Side-chain replacements in a nanobody designed against a PRD domain-containing protein

The starting design was a 112-residue nanobody, modelled against a largely helical surface of a PRD domain-containing protein from Leuconostoc mesenteroides.

Target sequence: MTQLIESALTLIRHDLLPDIDSSNLNYQRLIVHLRFFVDRLLDESHIQKGENSFDNVMSQHLSESLQKRYTSSYQCAQRVINYFEKQTKQKTGVNEQVYLTMHLQRIVDSSI

Starting nanobody: EVQLVESGGGLVQAGGSLRLSCVASGIGVSADFMAWYRQPPGNERDWVATILGDLLFYADSVKGRFTVSRDNAKNTLYLQMNSLEPEDTATYYCWDFMDQIWGQGTLVTVSS

Residues are numbered sequentially along each chain, not by an antibody scheme. The nanobody's Phe33 (CDR1), Leu52 (CDR2), and Phe97 and Met98 (CDR3) covered a hydrophobic patch formed by target Leu62, Leu66, Tyr99 and Met102. Its framework Trp47 lay against target Met58, while its Asp54 and Asp99 formed salt bridges with target Arg69 and Arg29, respectively.

Every structure and every effect on binding described here was computed by a prediction model, not measured. Each round altered the best nanobody so far, called the working design, and was compared with it.

Round 1 introduced p.Gly53Asp in CDR2, and the modelled interface improved. Glycine had only grazed target Tyr70, whereas aspartate hydrogen-bonded to it and formed a salt bridge with target Arg106. Placing a carboxylate beside that positive charge probably explained the gain. The replacement entered the working design.

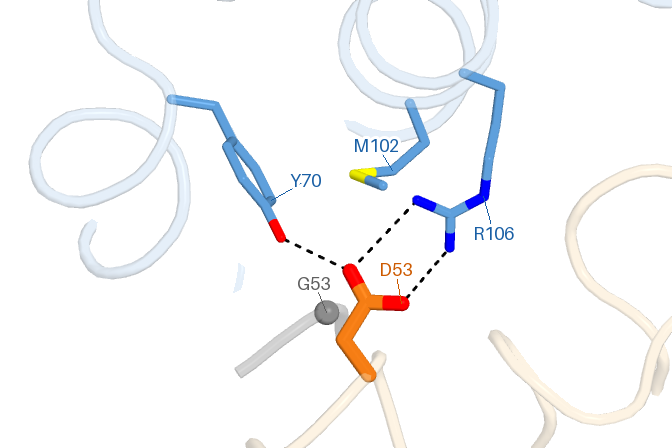
Position 53 in p.Gly53Asp, with the old residue in gray, the new one in orange, and target Tyr70, Met102 and Arg106 in blue. In every panel, a dashed line is a polar contact in that particular model; the text follows the consensus of the predictions, so the two can differ.

Round 2 combined p.Phe33Ile in CDR1 with p.Gln100Arg in CDR3, and the pair came out ahead in the prediction. Phenylalanine had touched target Leu62, Val98 and Met102. The smaller isoleucine retained only Leu62, but neighbouring Asp32 now packed against target Met102 and formed a salt bridge with target Arg106. Arg100 kept glutamine's packing on target Tyr99 and added a hydrogen bond to it, despite lying near the like-charged target Arg40. This round could not apportion the credit, and both replacements were carried forward.

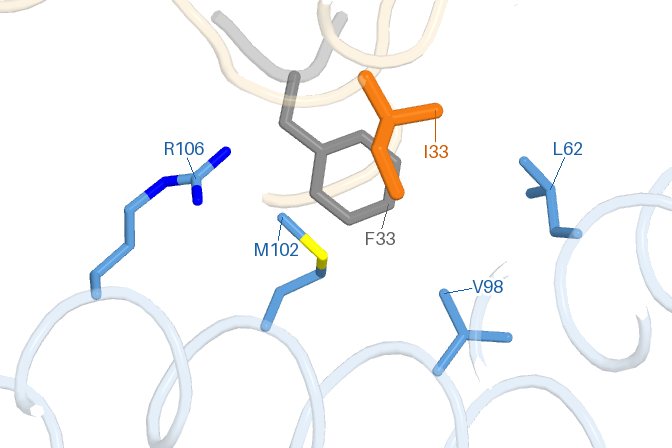
The p.Phe33Ile replacement with target Leu62, Val98, Met102 and Arg106.

After p.Ser30Asn in CDR1, tested in round 3, the nanobody was expected to be a stronger binder. Serine had no lasting contact by this stage, and asparagine only brushed target His103. Elsewhere, the nanobody's Tyr37 gained packing on target Met58, as did its Leu52 on target Met102. The benefit may have been indirect, since the contacts of Asn30 hardly explained it. The replacement was kept.

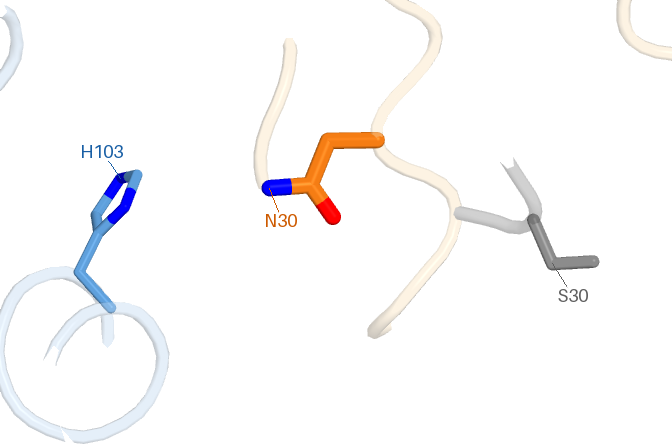
The p.Ser30Asn replacement near target His103, with the old binder superimposed on the new pose.

In round 4, p.Phe97Gln in CDR3 made the modelled interface deteriorate sharply. The aromatic ring had reached target Met58, Leu62, Asn95, Val98 and Tyr99. Glutamine still packed on Tyr99 and hydrogen-bonded to Asn95, but that bond was apparently poor compensation for the lost hydrophobic packing. Phe97 stayed.

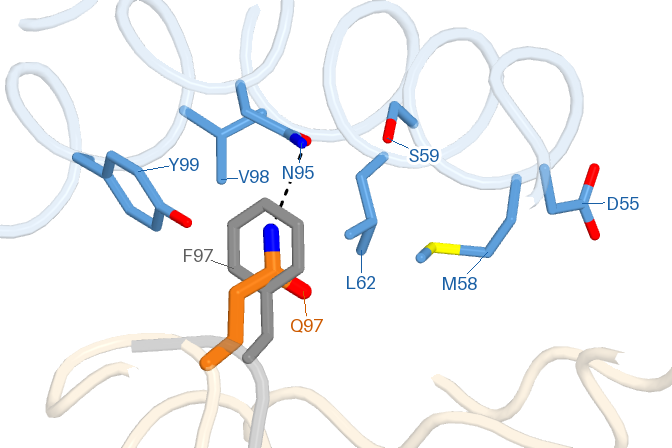
The p.Phe97Gln replacement among target Met58, Leu62, Asn95, Val98 and Tyr99.

Round 5 made the same chemical change in CDR2, p.Phe57Gln, and the prediction was essentially unchanged. Phenylalanine had rested on target His61, Leu62 and Ser65. Glutamine gave up Leu62 but packed on His61 and hydrogen-bonded to both the His61 backbone and Ser65. In this partly polar setting, hydrogen bonds seemed able to stand in for the ring. With no gain, the working design kept Phe57.

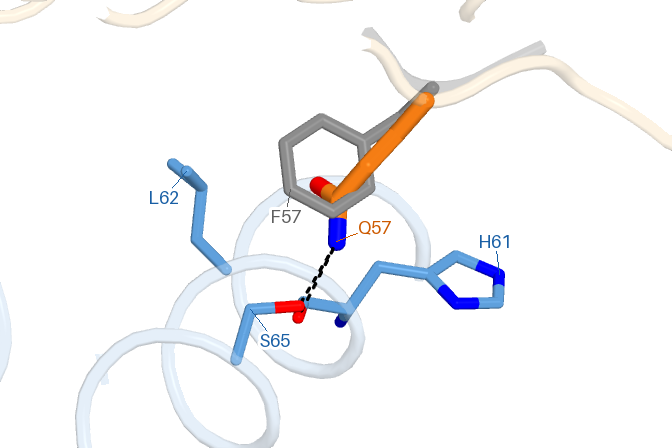
The p.Phe57Gln replacement beside target His61, Leu62 and Ser65.

The CDR2 pair p.Asp53Asn and p.Phe57Tyr came out behind in the prediction in round 6. Asn53 preserved the hydrogen bond to target Tyr70 but, being neutral, lost the salt bridge to target Arg106. Tyr57 hydrogen-bonded to target Ser65 without the packing that phenylalanine had provided. Either loss could have been responsible, and neither replacement was adopted.

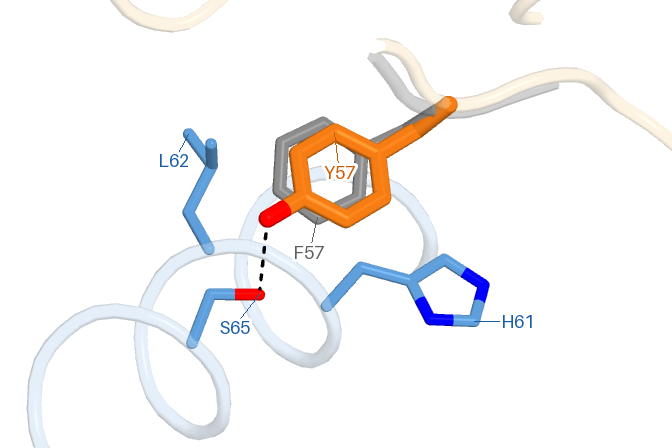
The p.Phe57Tyr replacement with target His61, Leu62 and Ser65.

Round 7 reversed a charge in CDR1 with p.Asp32Lys, giving what was expected to be a much weaker binder. Lysine still packed on target Met102 and formed a salt bridge with target Asp109. However, the bridge from position 32 to target Arg106 disappeared, along with that from the nanobody's Asp53. The new ion pair seemingly could not replace the acidic grip on Arg106, and Asp32 was retained.

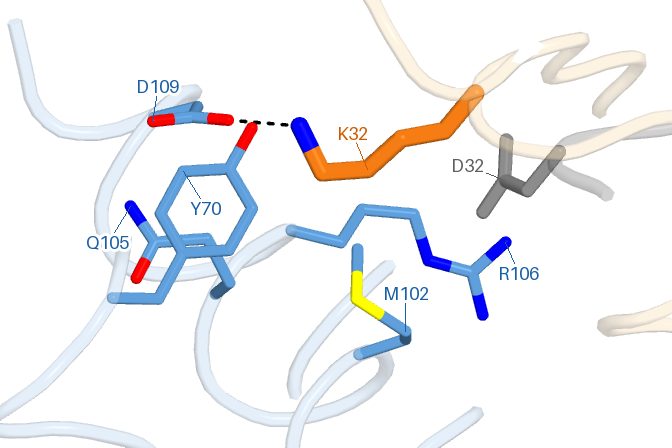
The p.Asp32Lys replacement near target Met102, Arg106 and Asp109.

With p.Asp32Ser in CDR1 and p.Leu55Phe in CDR2, round 8 fell far behind in the prediction. Serine maintained neither of aspartate's contacts, with target Met102 and Arg106. Phe55 kept leucine's packing on target Arg69 and extended it to Ser65. The loss at position 32 was the likelier cause, although the two effects were not separated. Both replacements were dropped.

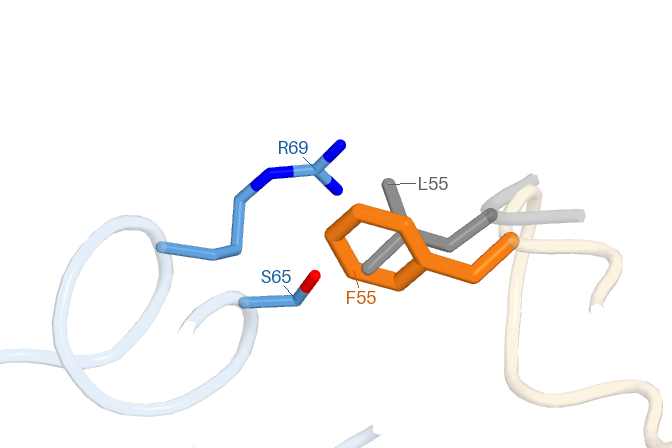
The p.Leu55Phe replacement beside target Ser65 and Arg69.

Round 9 tested p.Arg100Tyr in CDR3, and the modelled interface deteriorated. Tyrosine removed the positive charge near target Arg40, but it packed on target Glu51 and abandoned both the hydrogen bond and the packing with target Tyr99. Holding Tyr99 appeared to matter more than relieving the repulsion, so Arg100 remained.

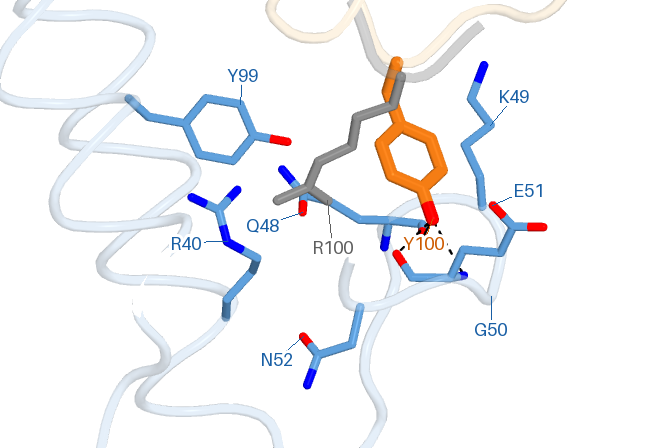
The p.Arg100Tyr replacement with target residues including Arg40, Glu51 and Tyr99.

Shortening a CDR2 side chain with p.Leu52Val in round 10 left the prediction about level. Leucine had packed on target Leu66 and Met102, while valine reached only Met102. A smaller hydrophobic residue therefore seemed adequate here, but it offered no advantage and was not carried forward.

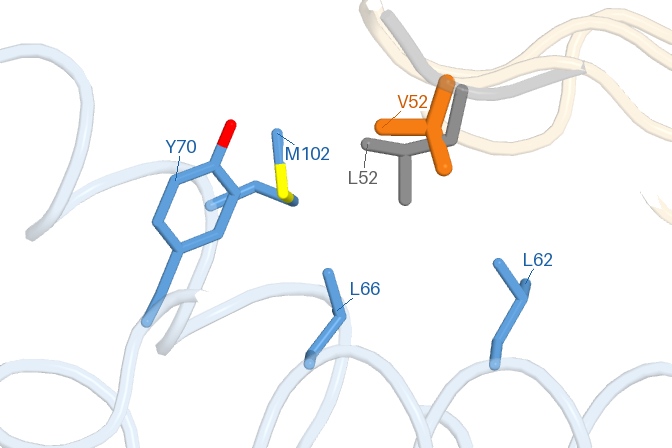
The p.Leu52Val replacement among target Leu62, Leu66, Tyr70 and Met102.

In round 11, p.Leu52Asp came out far behind in the prediction. The model could not place this variant on the target with confidence, so no new contacts could be read. Where leucine had met target Leu66 and Met102, a carboxylate would probably have lost its surrounding water without finding a partner. Leu52 stayed.

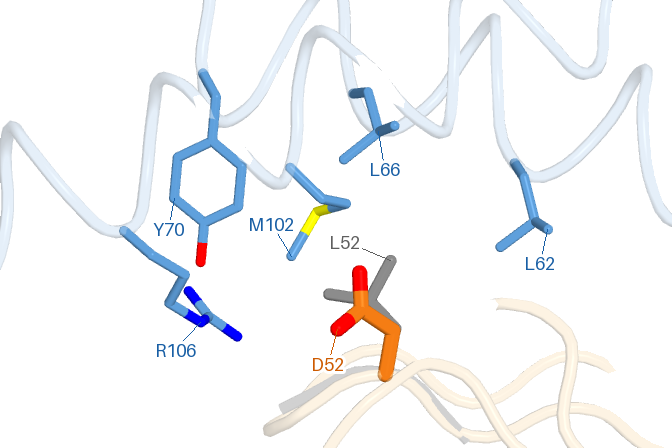
The p.Leu52Asp variant superimposed on the earlier design's pose, with target Leu62, Leu66, Tyr70, Met102 and Arg106.

Round 12 brought p.Ala35Met at the end of CDR1, and the modelled interface held steady. Alanine had scarcely reached target Met58, and methionine packed against it. Meanwhile, the framework lost the packing of Tyr37 on target Asp55 and Met58, and of Trp47 on target His61. The gain and losses may have cancelled out, and Ala35 was kept.

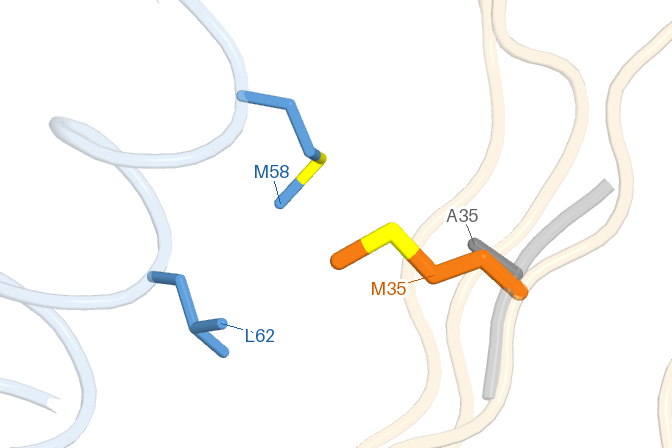
The p.Ala35Met replacement near target Met58 and Leu62.

When round 13 removed a CDR1 side chain with p.Asp32Gly, the modelled interface deteriorated severely. Glycine lost the packing on target Met102 and made only glancing contact with target Arg106. Since no opposing charge had been introduced, the result suggested that aspartate itself was contributing. The replacement was rejected.

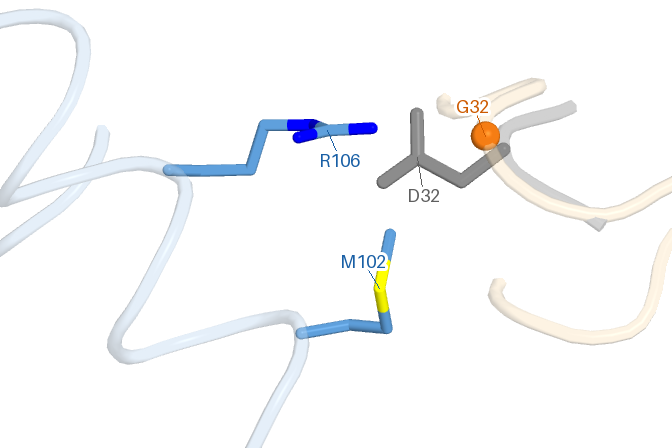
The p.Asp32Gly replacement with target Met102 and Arg106.

Round 14, p.Leu55Ile in CDR2, made little difference to predicted binding. Both isomers packed against target Arg69, whose long side chain offers a hydrocarbon surface as well as a charge. The branching pattern seemed unimportant, and the working design kept Leu55.

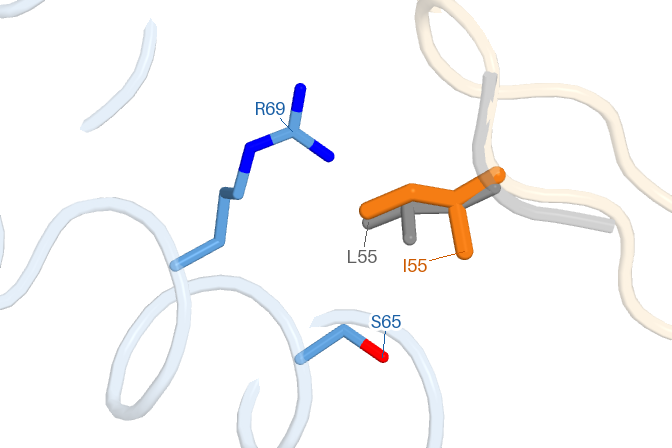
The p.Leu55Ile replacement beside target Ser65 and Arg69.

Round 15 restored the original CDR1 residue with p.Ile33Phe, and the result was expected to be a far weaker binder. The ring added target Val98 and Met102 to isoleucine's contact with Leu62, but the nanobody's Asp32 lost its hold on target Met102 and Arg106. This isolated one replacement from round 2, albeit in a later background, and suggested that isoleucine helped by leaving room for Asp32. Ile33 was retained.

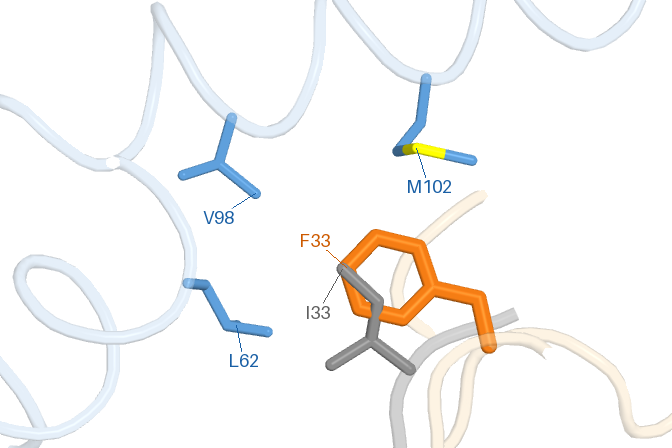
The p.Ile33Phe replacement against target Leu62, Val98 and Met102.

In round 16, p.Ala35Tyr in CDR1 came out behind in the prediction. Unlike alanine, tyrosine packed on target Met58, but the nanobody's Tyr37 and Trp47 lost the same contacts as they had with methionine. The contacts did not explain why tyrosine fared worse, though a rigid ring may be harder to accommodate than a flexible chain. Ala35 stayed.

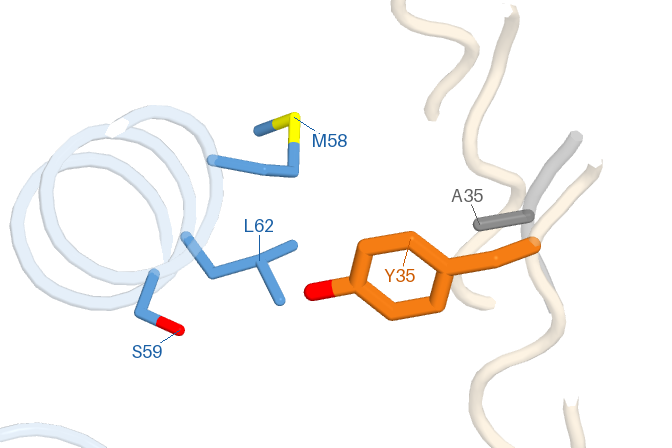
The p.Ala35Tyr replacement near target Met58, Ser59 and Leu62.

The modelled interface deteriorated greatly with p.Asp32Leu in round 17. Leucine, similar in size to this CDR1 aspartate, packed on target Met102 and Arg106, but neither it nor the nanobody's Asp53 formed a salt bridge with that arginine. Filling the space without the charge appeared insufficient, and the replacement was discarded.

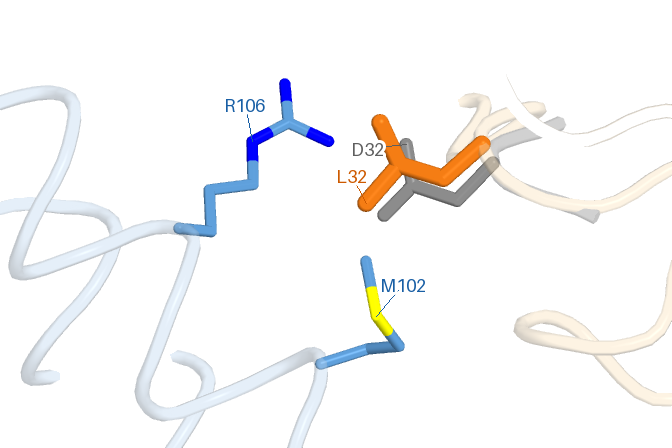
The p.Asp32Leu replacement against target Met102 and Arg106.

Round 18 placed an aromatic residue there, p.Asp32Tyr, and a much weaker binder was predicted. Tyrosine packed on target Met102 and hydrogen-bonded to target Asp109, while the nanobody's Asp53 switched from target Arg106 to Arg69. As with every other replacement at position 32, the salt bridge from this site to Arg106 was missing, the likeliest common cause. Asp32 remained.

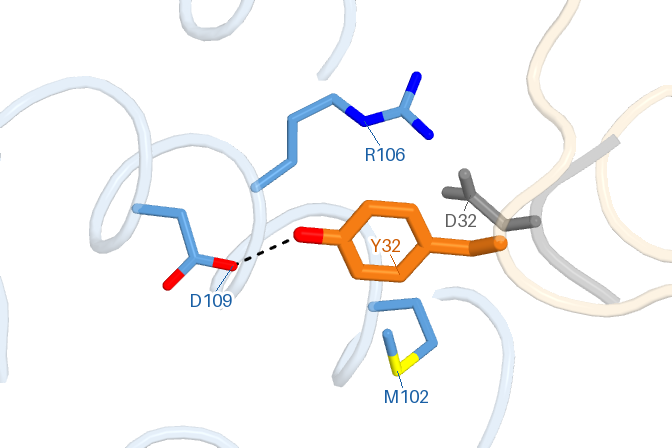
The p.Asp32Tyr replacement with target Met102, Arg106 and Asp109.

Round 19 paired p.Ala35Leu in CDR1 with p.Met98Phe in CDR3, and they came out far behind in the prediction. Leu35 packed on target Met58, again at the expense of contacts made by the nanobody's Tyr37 and Trp47. Phe98 kept methionine's contact with target Met102 but exchanged Tyr99 for His103. Neither replacement was tested alone, so the cause remained open, and neither was kept.

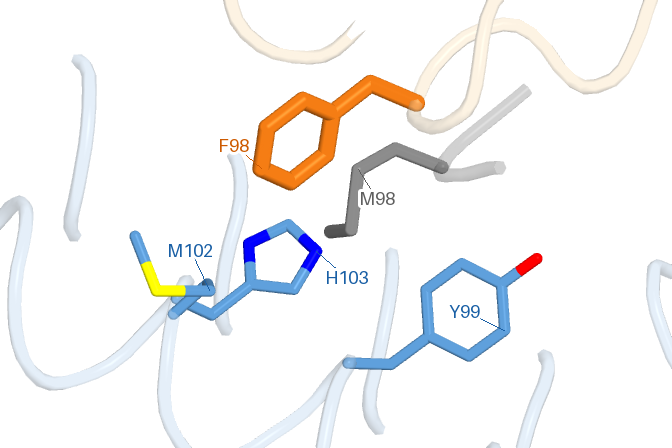
The p.Met98Phe replacement among target Tyr99, Met102 and His103.

The best design overall was the one reached in round 3, carrying p.Ser30Asn, p.Phe33Ile, p.Gly53Asp and p.Gln100Arg. Its interface was modelled with confidence, and it was expected to be a much stronger binder than the starting design.

Final nanobody: EVQLVESGGGLVQAGGSLRLSCVASGIGVNADIMAWYRQPPGNERDWVATILDDLLFYADSVKGRFTVSRDNAKNTLYLQMNSLEPEDTATYYCWDFMDRIWGQGTLVTVSS

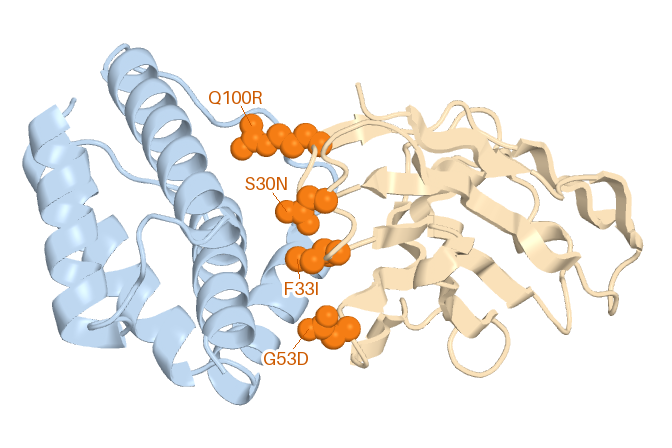
The whole final complex, with the target in pale blue, the nanobody in pale orange and the side chains that differ from the start as orange spheres.

For this target, the predictions favored a hydrophobic core with acidic residues beside it. In the core, the nanobody's Phe97 covered target Met58, Leu62, Val98 and Tyr99, and a nonpolar residue at position 52, leucine or valine, met target Met102. Met98 and the framework's Tyr37 and Trp47 extended the packing. The nanobody's Asp32 and Asp53 paired with target Arg106, and its Asp54 with target Arg69. The compact Ile33 appeared to make room for Asp32, Arg100 held target Tyr99, and Asn30 was favored for unclear reasons. There was more latitude at position 55 (leucine or isoleucine), position 57 (phenylalanine or glutamine) and position 35 (alanine or methionine). The predictions argued against giving up Asp32, putting a ring at position 33, placing aspartate at 52 or glutamine at 97, and using tyrosine at 35 or 100.